# Binder side chains on a transcription activator effector binding protein

A methionine in one of the target's loops meets both helices of a 77-residue minibinder. The target is a transcription activator effector binding protein from Fusobacteriaceae, and the sequence shown may be one domain of it.

Target sequence: MKFEIIEFETRNCFGIENHITKKDKMGSNIFSNMWEILMDSIDYKKLKYSFGVSKNYQMDTQEFDYIACVEVGTPLIKNMEYTKTVIPAGKYAKFKSKGVMSSEVMEKFYTDVFSFSMTSGKLLYDMDRGINSFELYDESYRGIDDPESIFYLLIPIK

Starting binder: SKKSFAERRAEEMVNEVVRAAMRAAKAGDESNLNYLLRLLRYFMGGNEKFLKKLDEAVASARAGEGDPDDFEFEFPD

In silico complex, binder last:
């Protein structure tokens, strides 16, 4: 599995947080709804990055908390209730995903990345970083239905 | 059909990590064993039945009993 090791700086973020269950992953619009509300509420035309932060992942139930977020300082153009969060500084393993983002493709990508990170012996997962992982969206992201769309999954490592 | 491919993959990943921990225990690789046990407890810590099975599997591996490749925790449907 291909990855690169990077240093990421601390990012203070705000966004929309939800608790995610198996039901939500299997056909709910919860993620698209979160992102739609966020993007409708901010001035995103000059936005460089957006993030999907995952916390409190329980592997046997596959439940976790997810925050669709952008960096503090991004202008709000519409009122929204939001949660603040921090992407902690440190080392990350950065994994690239290219293609259409169906729920099943995403779940396979996540499980492949975590399986590699845990069992390959090449990475030491950082259990103390305060987040499980984050998704990074930049100018290469083209939406969920574009086969040329790219996003990244970043795994905290020691 | 009741479980997705990703669900079955995640369950197999848990079993693979336990097998790796059992191999570390068998080899006396305490540093890797401790890391893998912490990782399993971090992600599976809410499942007491699993944790009990994990402790038994590690104890068995330390005693030189059983084959790590035979380990399988049965997740509910």

All structures and outcomes here are computed by prediction, and none is measured in an assay.

That methionine is target M59. At the start it touches binder M13 and V14 in helix 1, and F43 and M44 in helix 2. Helix 1 also forms salt bridges to target K22 and D112, while helix 2 covers target M118, Y125 and M127. Each trial makes substitutions in the reference, the best binder so far, and is compared with it.

## Helix 2 and its surroundings

What happens with L39->R in helix 2 and F75->H in a loop? The pair ranks far worse than the start. Binder L39 rests against target M118, Y125 and M127, and binder F75 against target D60, but the variant cannot be placed reliably. A charge in that nonpolar patch is a plausible cause, though neither substitution is tested alone.

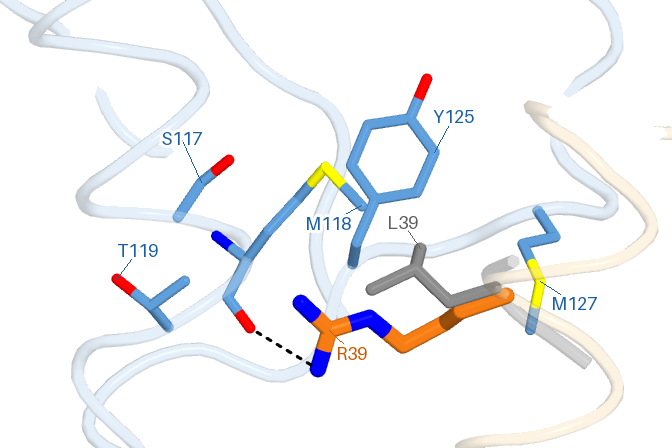
L39->R, with the old side chain in gray, the new one in orange and target residues, including M118, Y125 and M127, in blue. The close-ups each come from a single predicted structure, whose polar contacts are dashed; some don't hold up in repeat predictions, and the text doesn't count them.

How do A6->L in helix 1 and F43->Y in helix 2 fare? They score below the reference. Leucine extends the contact with target E107 to E104. Tyrosine keeps the phenylalanine's target partners, Y57, M59, M118 and Y125, and adds a hydrogen bond to Y125. Binder Y42 loses target Y125 and N132, but these mixed changes do not clearly explain the decline.

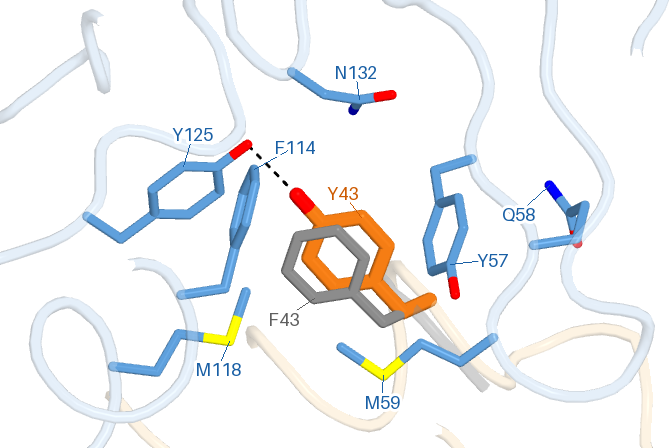
F43->Y among target Y57, M59, M118 and Y125.

What does L39->F do by itself? Computed binding goes down. The ring keeps the leucine's partners and reaches target M59, but binder F43 loses target M118 and binder Y42 loses target Y125. The larger side chain seems to crowd its neighbors on helix 2.

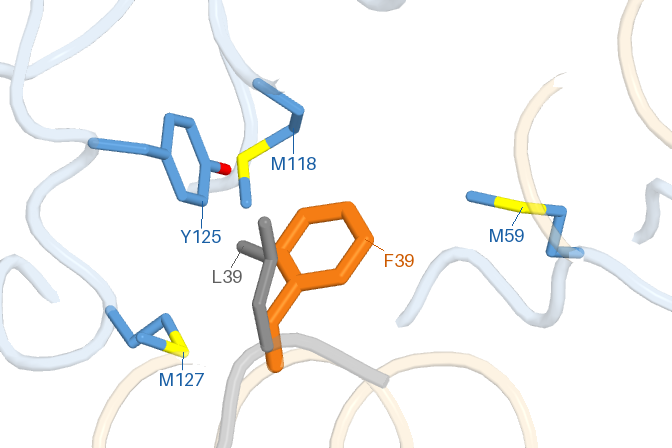
L39->F with target M59, M118, Y125 and M127.

## The binder's loops and helix 1

What follows from two loop substitutions, S4->K and N47->K? They are predicted to be tolerated, ranking about level, and are not kept. Binder K4 finds target M26, where serine has no steady partner. Binder K47 still touches target D60 but gives up the asparagine's hydrogen bond, and no salt bridge appears despite the opposite charges.

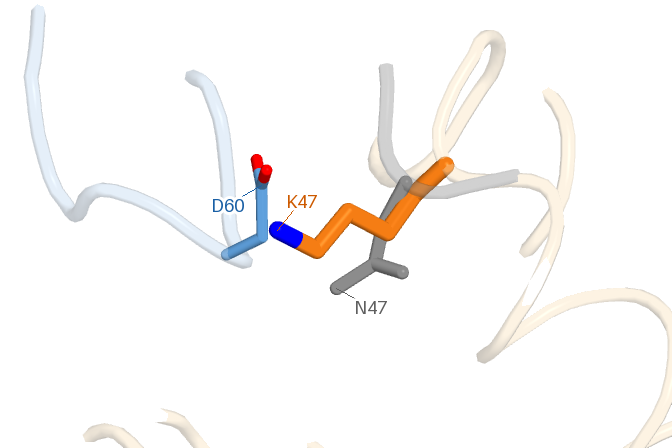
N47->K beside target D60.

How does R9->Q in helix 1 compare? It ranks better and becomes the reference. The arginine's salt bridge to target D112 gives way to contacts with target E107 and T111, including a hydrogen bond to T111. Binder S4 and F5 also meet target M26 and E104, respectively. The shorter, neutral amide may let this end of the helix settle more favorably.

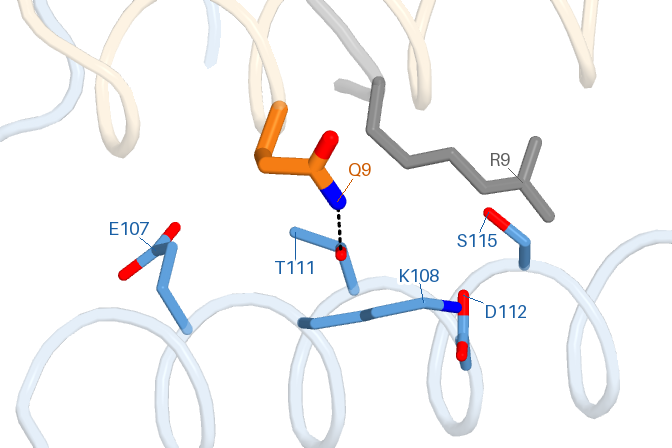
R9->Q near target E107, T111 and D112.

## Around target M118 and Y125

What comes of E11->V in helix 1 with F43->L? The variant scores far below the reference. Binder E11 only grazes target Q62, and valine has no lasting contact. Binder L43 holds target M59 and M118 but loses Y57 and Y125, suggesting that leucine cannot fill the ring's place between those tyrosines.

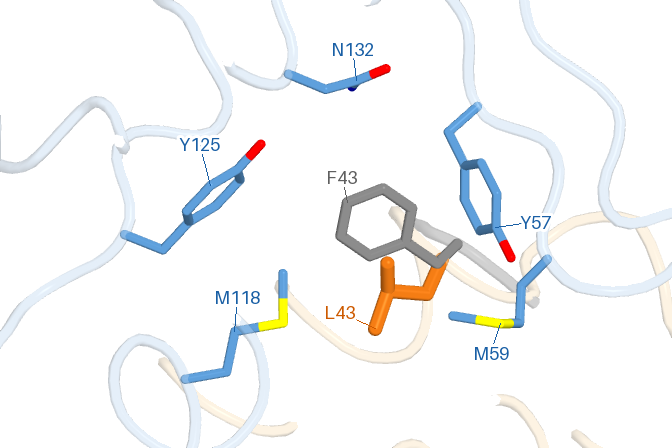
F43->L among target Y57, M59, M118 and Y125.

What if F43->L is paired with R38->N, also in helix 2? Computed binding drops steeply. Binder N38 stays against target M127 but lacks the arginine's salt bridge to target D128, while binder L43 retains only target M118. Both losses could contribute.

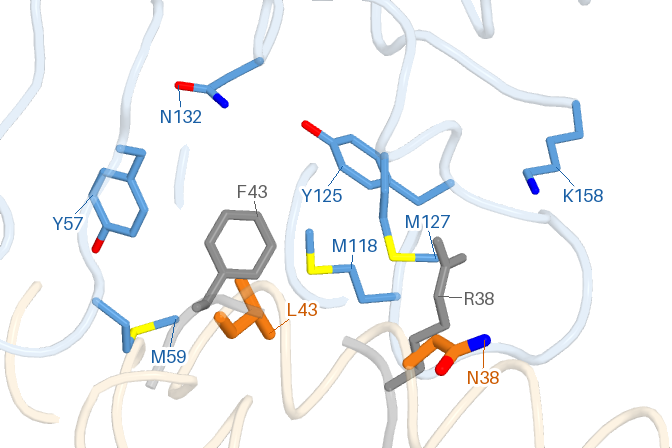
F43->L and R38->N with target Y57, M118, Y125 and M127.

Where do V17->E in helix 1 and F43->M leave the design? It ranks far worse, with no dependable bound arrangement. In the reference, binder V17 lies against target M118 and T119, and binder F43 shares M118. A carboxylate beside that methionine, a flexible chain replacing the ring, or both may be responsible.

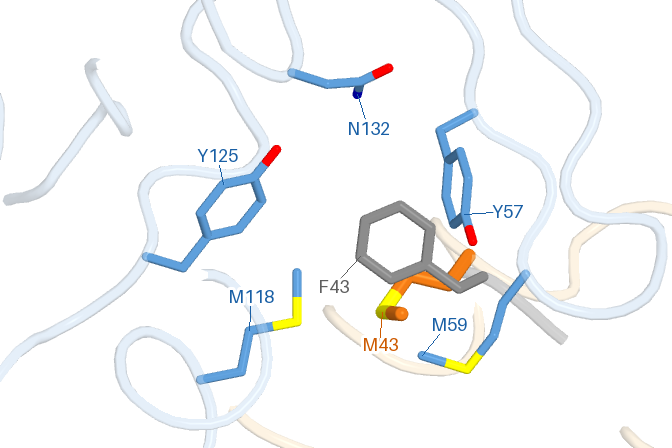
F43->M with target Y57, M59, M118 and Y125.

What is the effect of R38->Q and L39->Q? Together they are predicted to be severely damaging. The binder's position becomes uncertain, so new contacts cannot be read. Neutral, polar glutamine cannot reproduce the arginine's salt bridge to target D128, and probably suits target M118, Y125 and M127 less well than leucine.

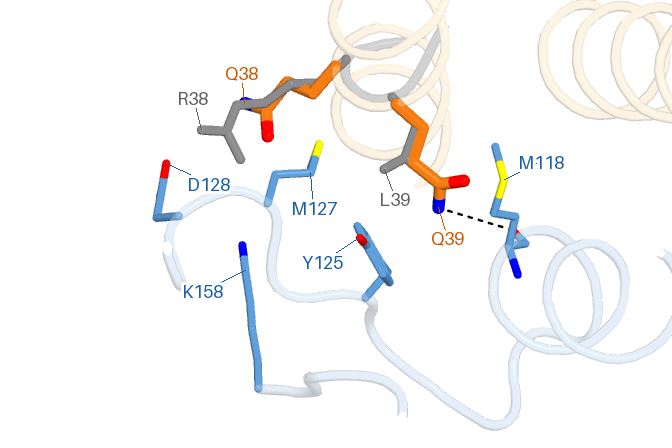
L39->Q and R38->Q near target M118, Y125, M127 and D128.

How does helix 2 respond to Y35->L and F43->R? The design falls far below the reference, again without a trustworthy placement. Binder Y35 touches target L124 and hydrogen-bonds to the backbone of target Y125, which a leucine side chain cannot do. Arginine would also bring charge into the ring's largely nonpolar site. Either could explain the result.

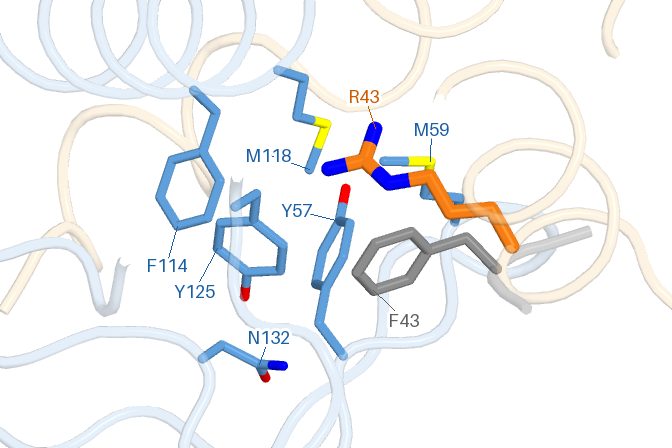
F43->R, laid onto the earlier design's pose, with target Y57, M59, M118 and Y125.

## Near target Q62 and T119

What do E7->D in helix 1 and N32->R in helix 2 do? The pair is predicted to be advantageous, and both enter the reference. Aspartate preserves the salt bridge to target K22 and hydrogen-bonds to target Q62. Arginine reaches the backbone of target T119 with a hydrogen bond, where the shorter asparagine has no steady contact. Binder Y35 adds another to the backbone of target M118. These bonds may help, but neither substitution can be credited alone.

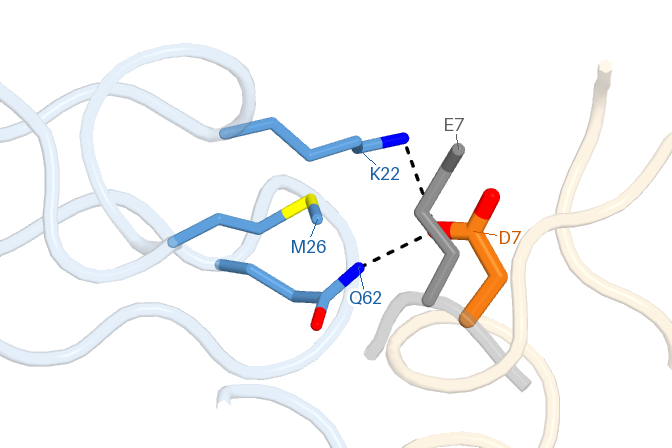
E7->D beside target K22, M26 and Q62.

How do V14->L and V17->Y in helix 1 rank? They come out far worse. Binder position 14 still meets target M59, and position 17 still meets target M118 and T119. However, binder F5 loses target E107 and binder M13 loses target M118, so the extra bulk may disturb how the helix sits.

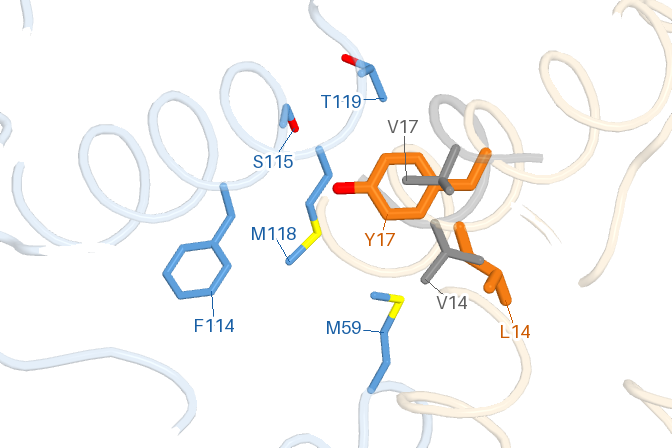
V17->Y and V14->L with target M59, M118 and T119.

## Along the two binder helices

What results from F5->R in helix 1 with F43->L? Computed binding goes down sharply. Binder F5 lies along target E104, E107 and K108, whereas arginine merely brushes the glutamates despite its complementary charge. Binder L43 keeps only target M118, so packing thins at both sites.

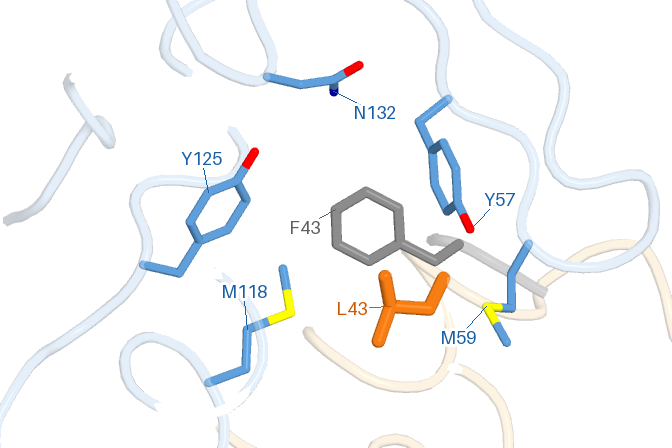
F43->L beside target Y57, M59, M118 and Y125.

And E16->Q in helix 1 with F43->L? This also ranks far worse. Glutamine drops the glutamate's hydrogen bond to target S115, and leucine again misses target Y57 and Y125. That recurring loss suggests the ring matters, although F43->L is never tried alone.

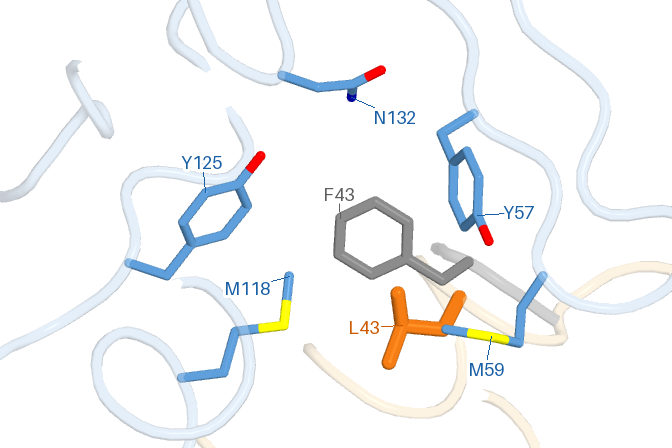
F43->L with target Y57, Y125 and neighboring residues.

What happens in helix 1 with D7->E and A10->M? The variant scores below the reference. Glutamate keeps the salt bridge to target K22 but loses the hydrogen bond to target Q62. Methionine reaches beyond the alanine's partner, Q62, to target Y57 and M59, while binder N47 loses its hydrogen bond to target D60. The added packing apparently fails to offset the disruption.

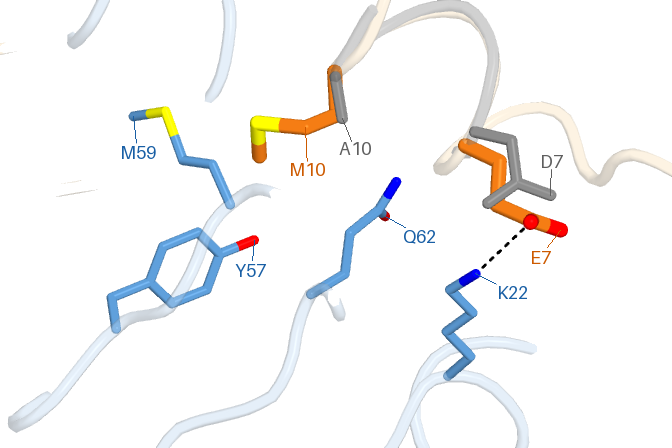
D7->E and A10->M with target K22, Y57, M59 and Q62.

How does F5->I combine with L39->F? The combination is predicted to be strongly damaging. Isoleucine loses target E107 and K108 and hardly reaches E104, while binder F39 trades target Y125 for M59. L39->F alone costs less in the starting design, hinting that losing the ring at position 5 adds to the penalty.

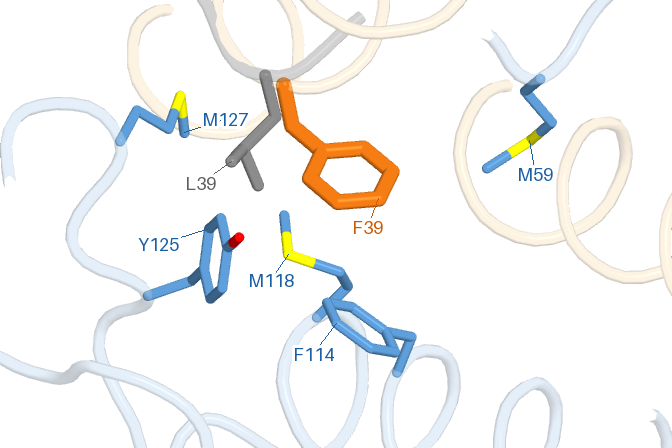
L39->F among target M59, M118, Y125 and M127.

What about E16->D in helix 1 with Y42->H in helix 2? They score above the reference and are carried forward. Aspartate keeps the hydrogen bond to target S115. Histidine stays against target M127 without the tyrosine's hydrogen bond to target N132. Binder M13 gains target Y57 but loses T111 and M118, and the contacts offer no clear reason for the improvement.

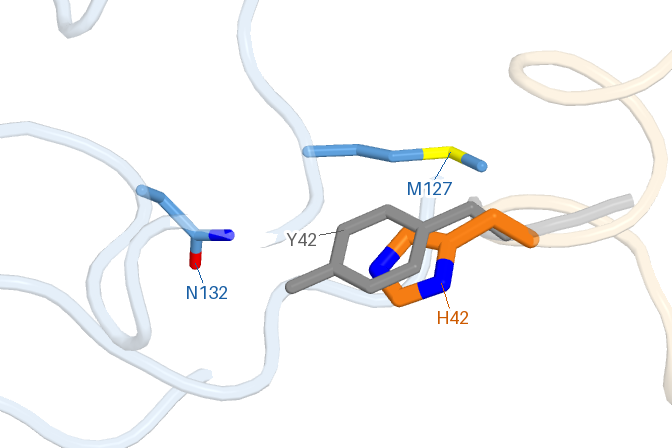
Y42->H beside target M127 and N132.

## Helix 1 and the loop before it

How do the neighboring substitutions E12->K and M13->L fare? Computed binding goes up, and both join the reference. Lysine lightly touches target T111 and D112, where glutamate has no regular partner. Leucine keeps target M59 and F114 and exchanges Y57 for S115. A more favorable charge near D112 or a better fit of the branched side chain could account for the gain.

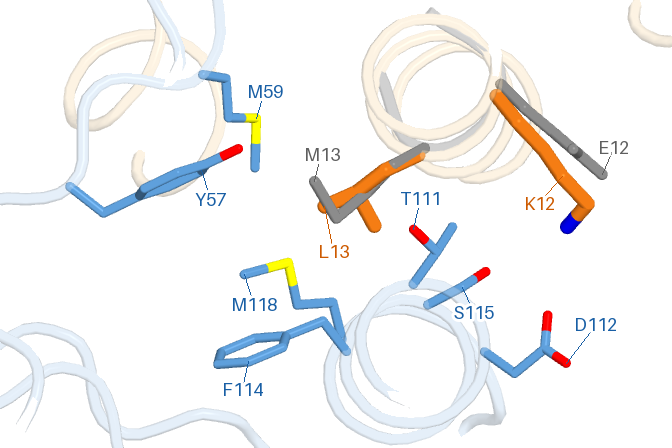
M13->L and E12->K with target M59, D112, F114 and S115.

What follows from S4->V in the loop and F5->M in helix 1? The variant ranks worse and is not kept. The binder shifts: position 4 leaves target M26 for M101, M106 and Y137, and position 5 leaves target E104, E107 and K108 for F31, F64, Y66 and Y110. Binder D7 loses its hydrogen bond to target Q62. The new nonpolar contacts seem to come at the expense of the earlier fit.

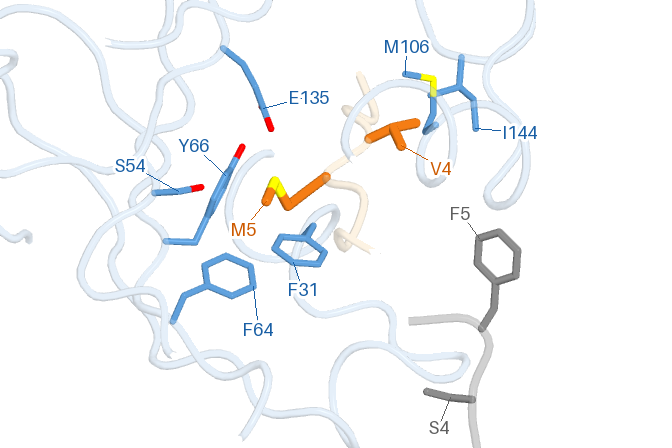
F5->M and S4->V, with the old binder laid onto the new pose, near target F31, F64, Y66 and M106.

## The whole interface

The best design carries E7->D, R9->Q, E12->K, M13->L, E16->D, N32->R and Y42->H. It ranks far better than the start, and its interface is predicted with confidence.

Final binder: SKKSFADRQAEKLVNDVVRAAMRAAKAGDESRLNYLLRLLRHFMGGNEKFLKKLDEAVASARAGEGDPDDFEFEFPD

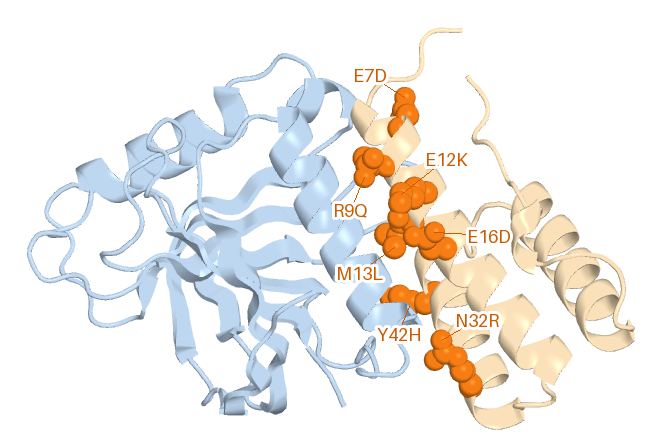
The final complex, with the target in pale blue, the binder in pale orange and side chains that differ from the start as orange spheres.

The predictions favor a closely fitted nonpolar core: binder F43 among target Y57, M59, M118 and Y125, and binder L39 against target M118, Y125 and M127. Helix 1 supports this with aliphatic L13, V14 and V17, a small A10, and an aromatic F5 along target E104, E107 and K108.

Around that core, they favor polar side chains of suitable reach. Binder D7 meets target K22 and Q62, binder Q9 meets target T111, and binder D16 meets target S115. On helix 2, R32 and Y35 hydrogen-bond to the target backbone, R38 pairs with target D128, and H42 lies against target M127.

They disfavor replacing the phenylalanines at binder positions 5 and 43, putting charged or polar groups at 17, 39 or 43, and adding bulk at 10, 14, 17 or 39. Only the preferences for glutamine over arginine at 9 and leucine over phenylalanine at 39 rest on single substitutions; the others are inferred from paired changes and modelled contacts.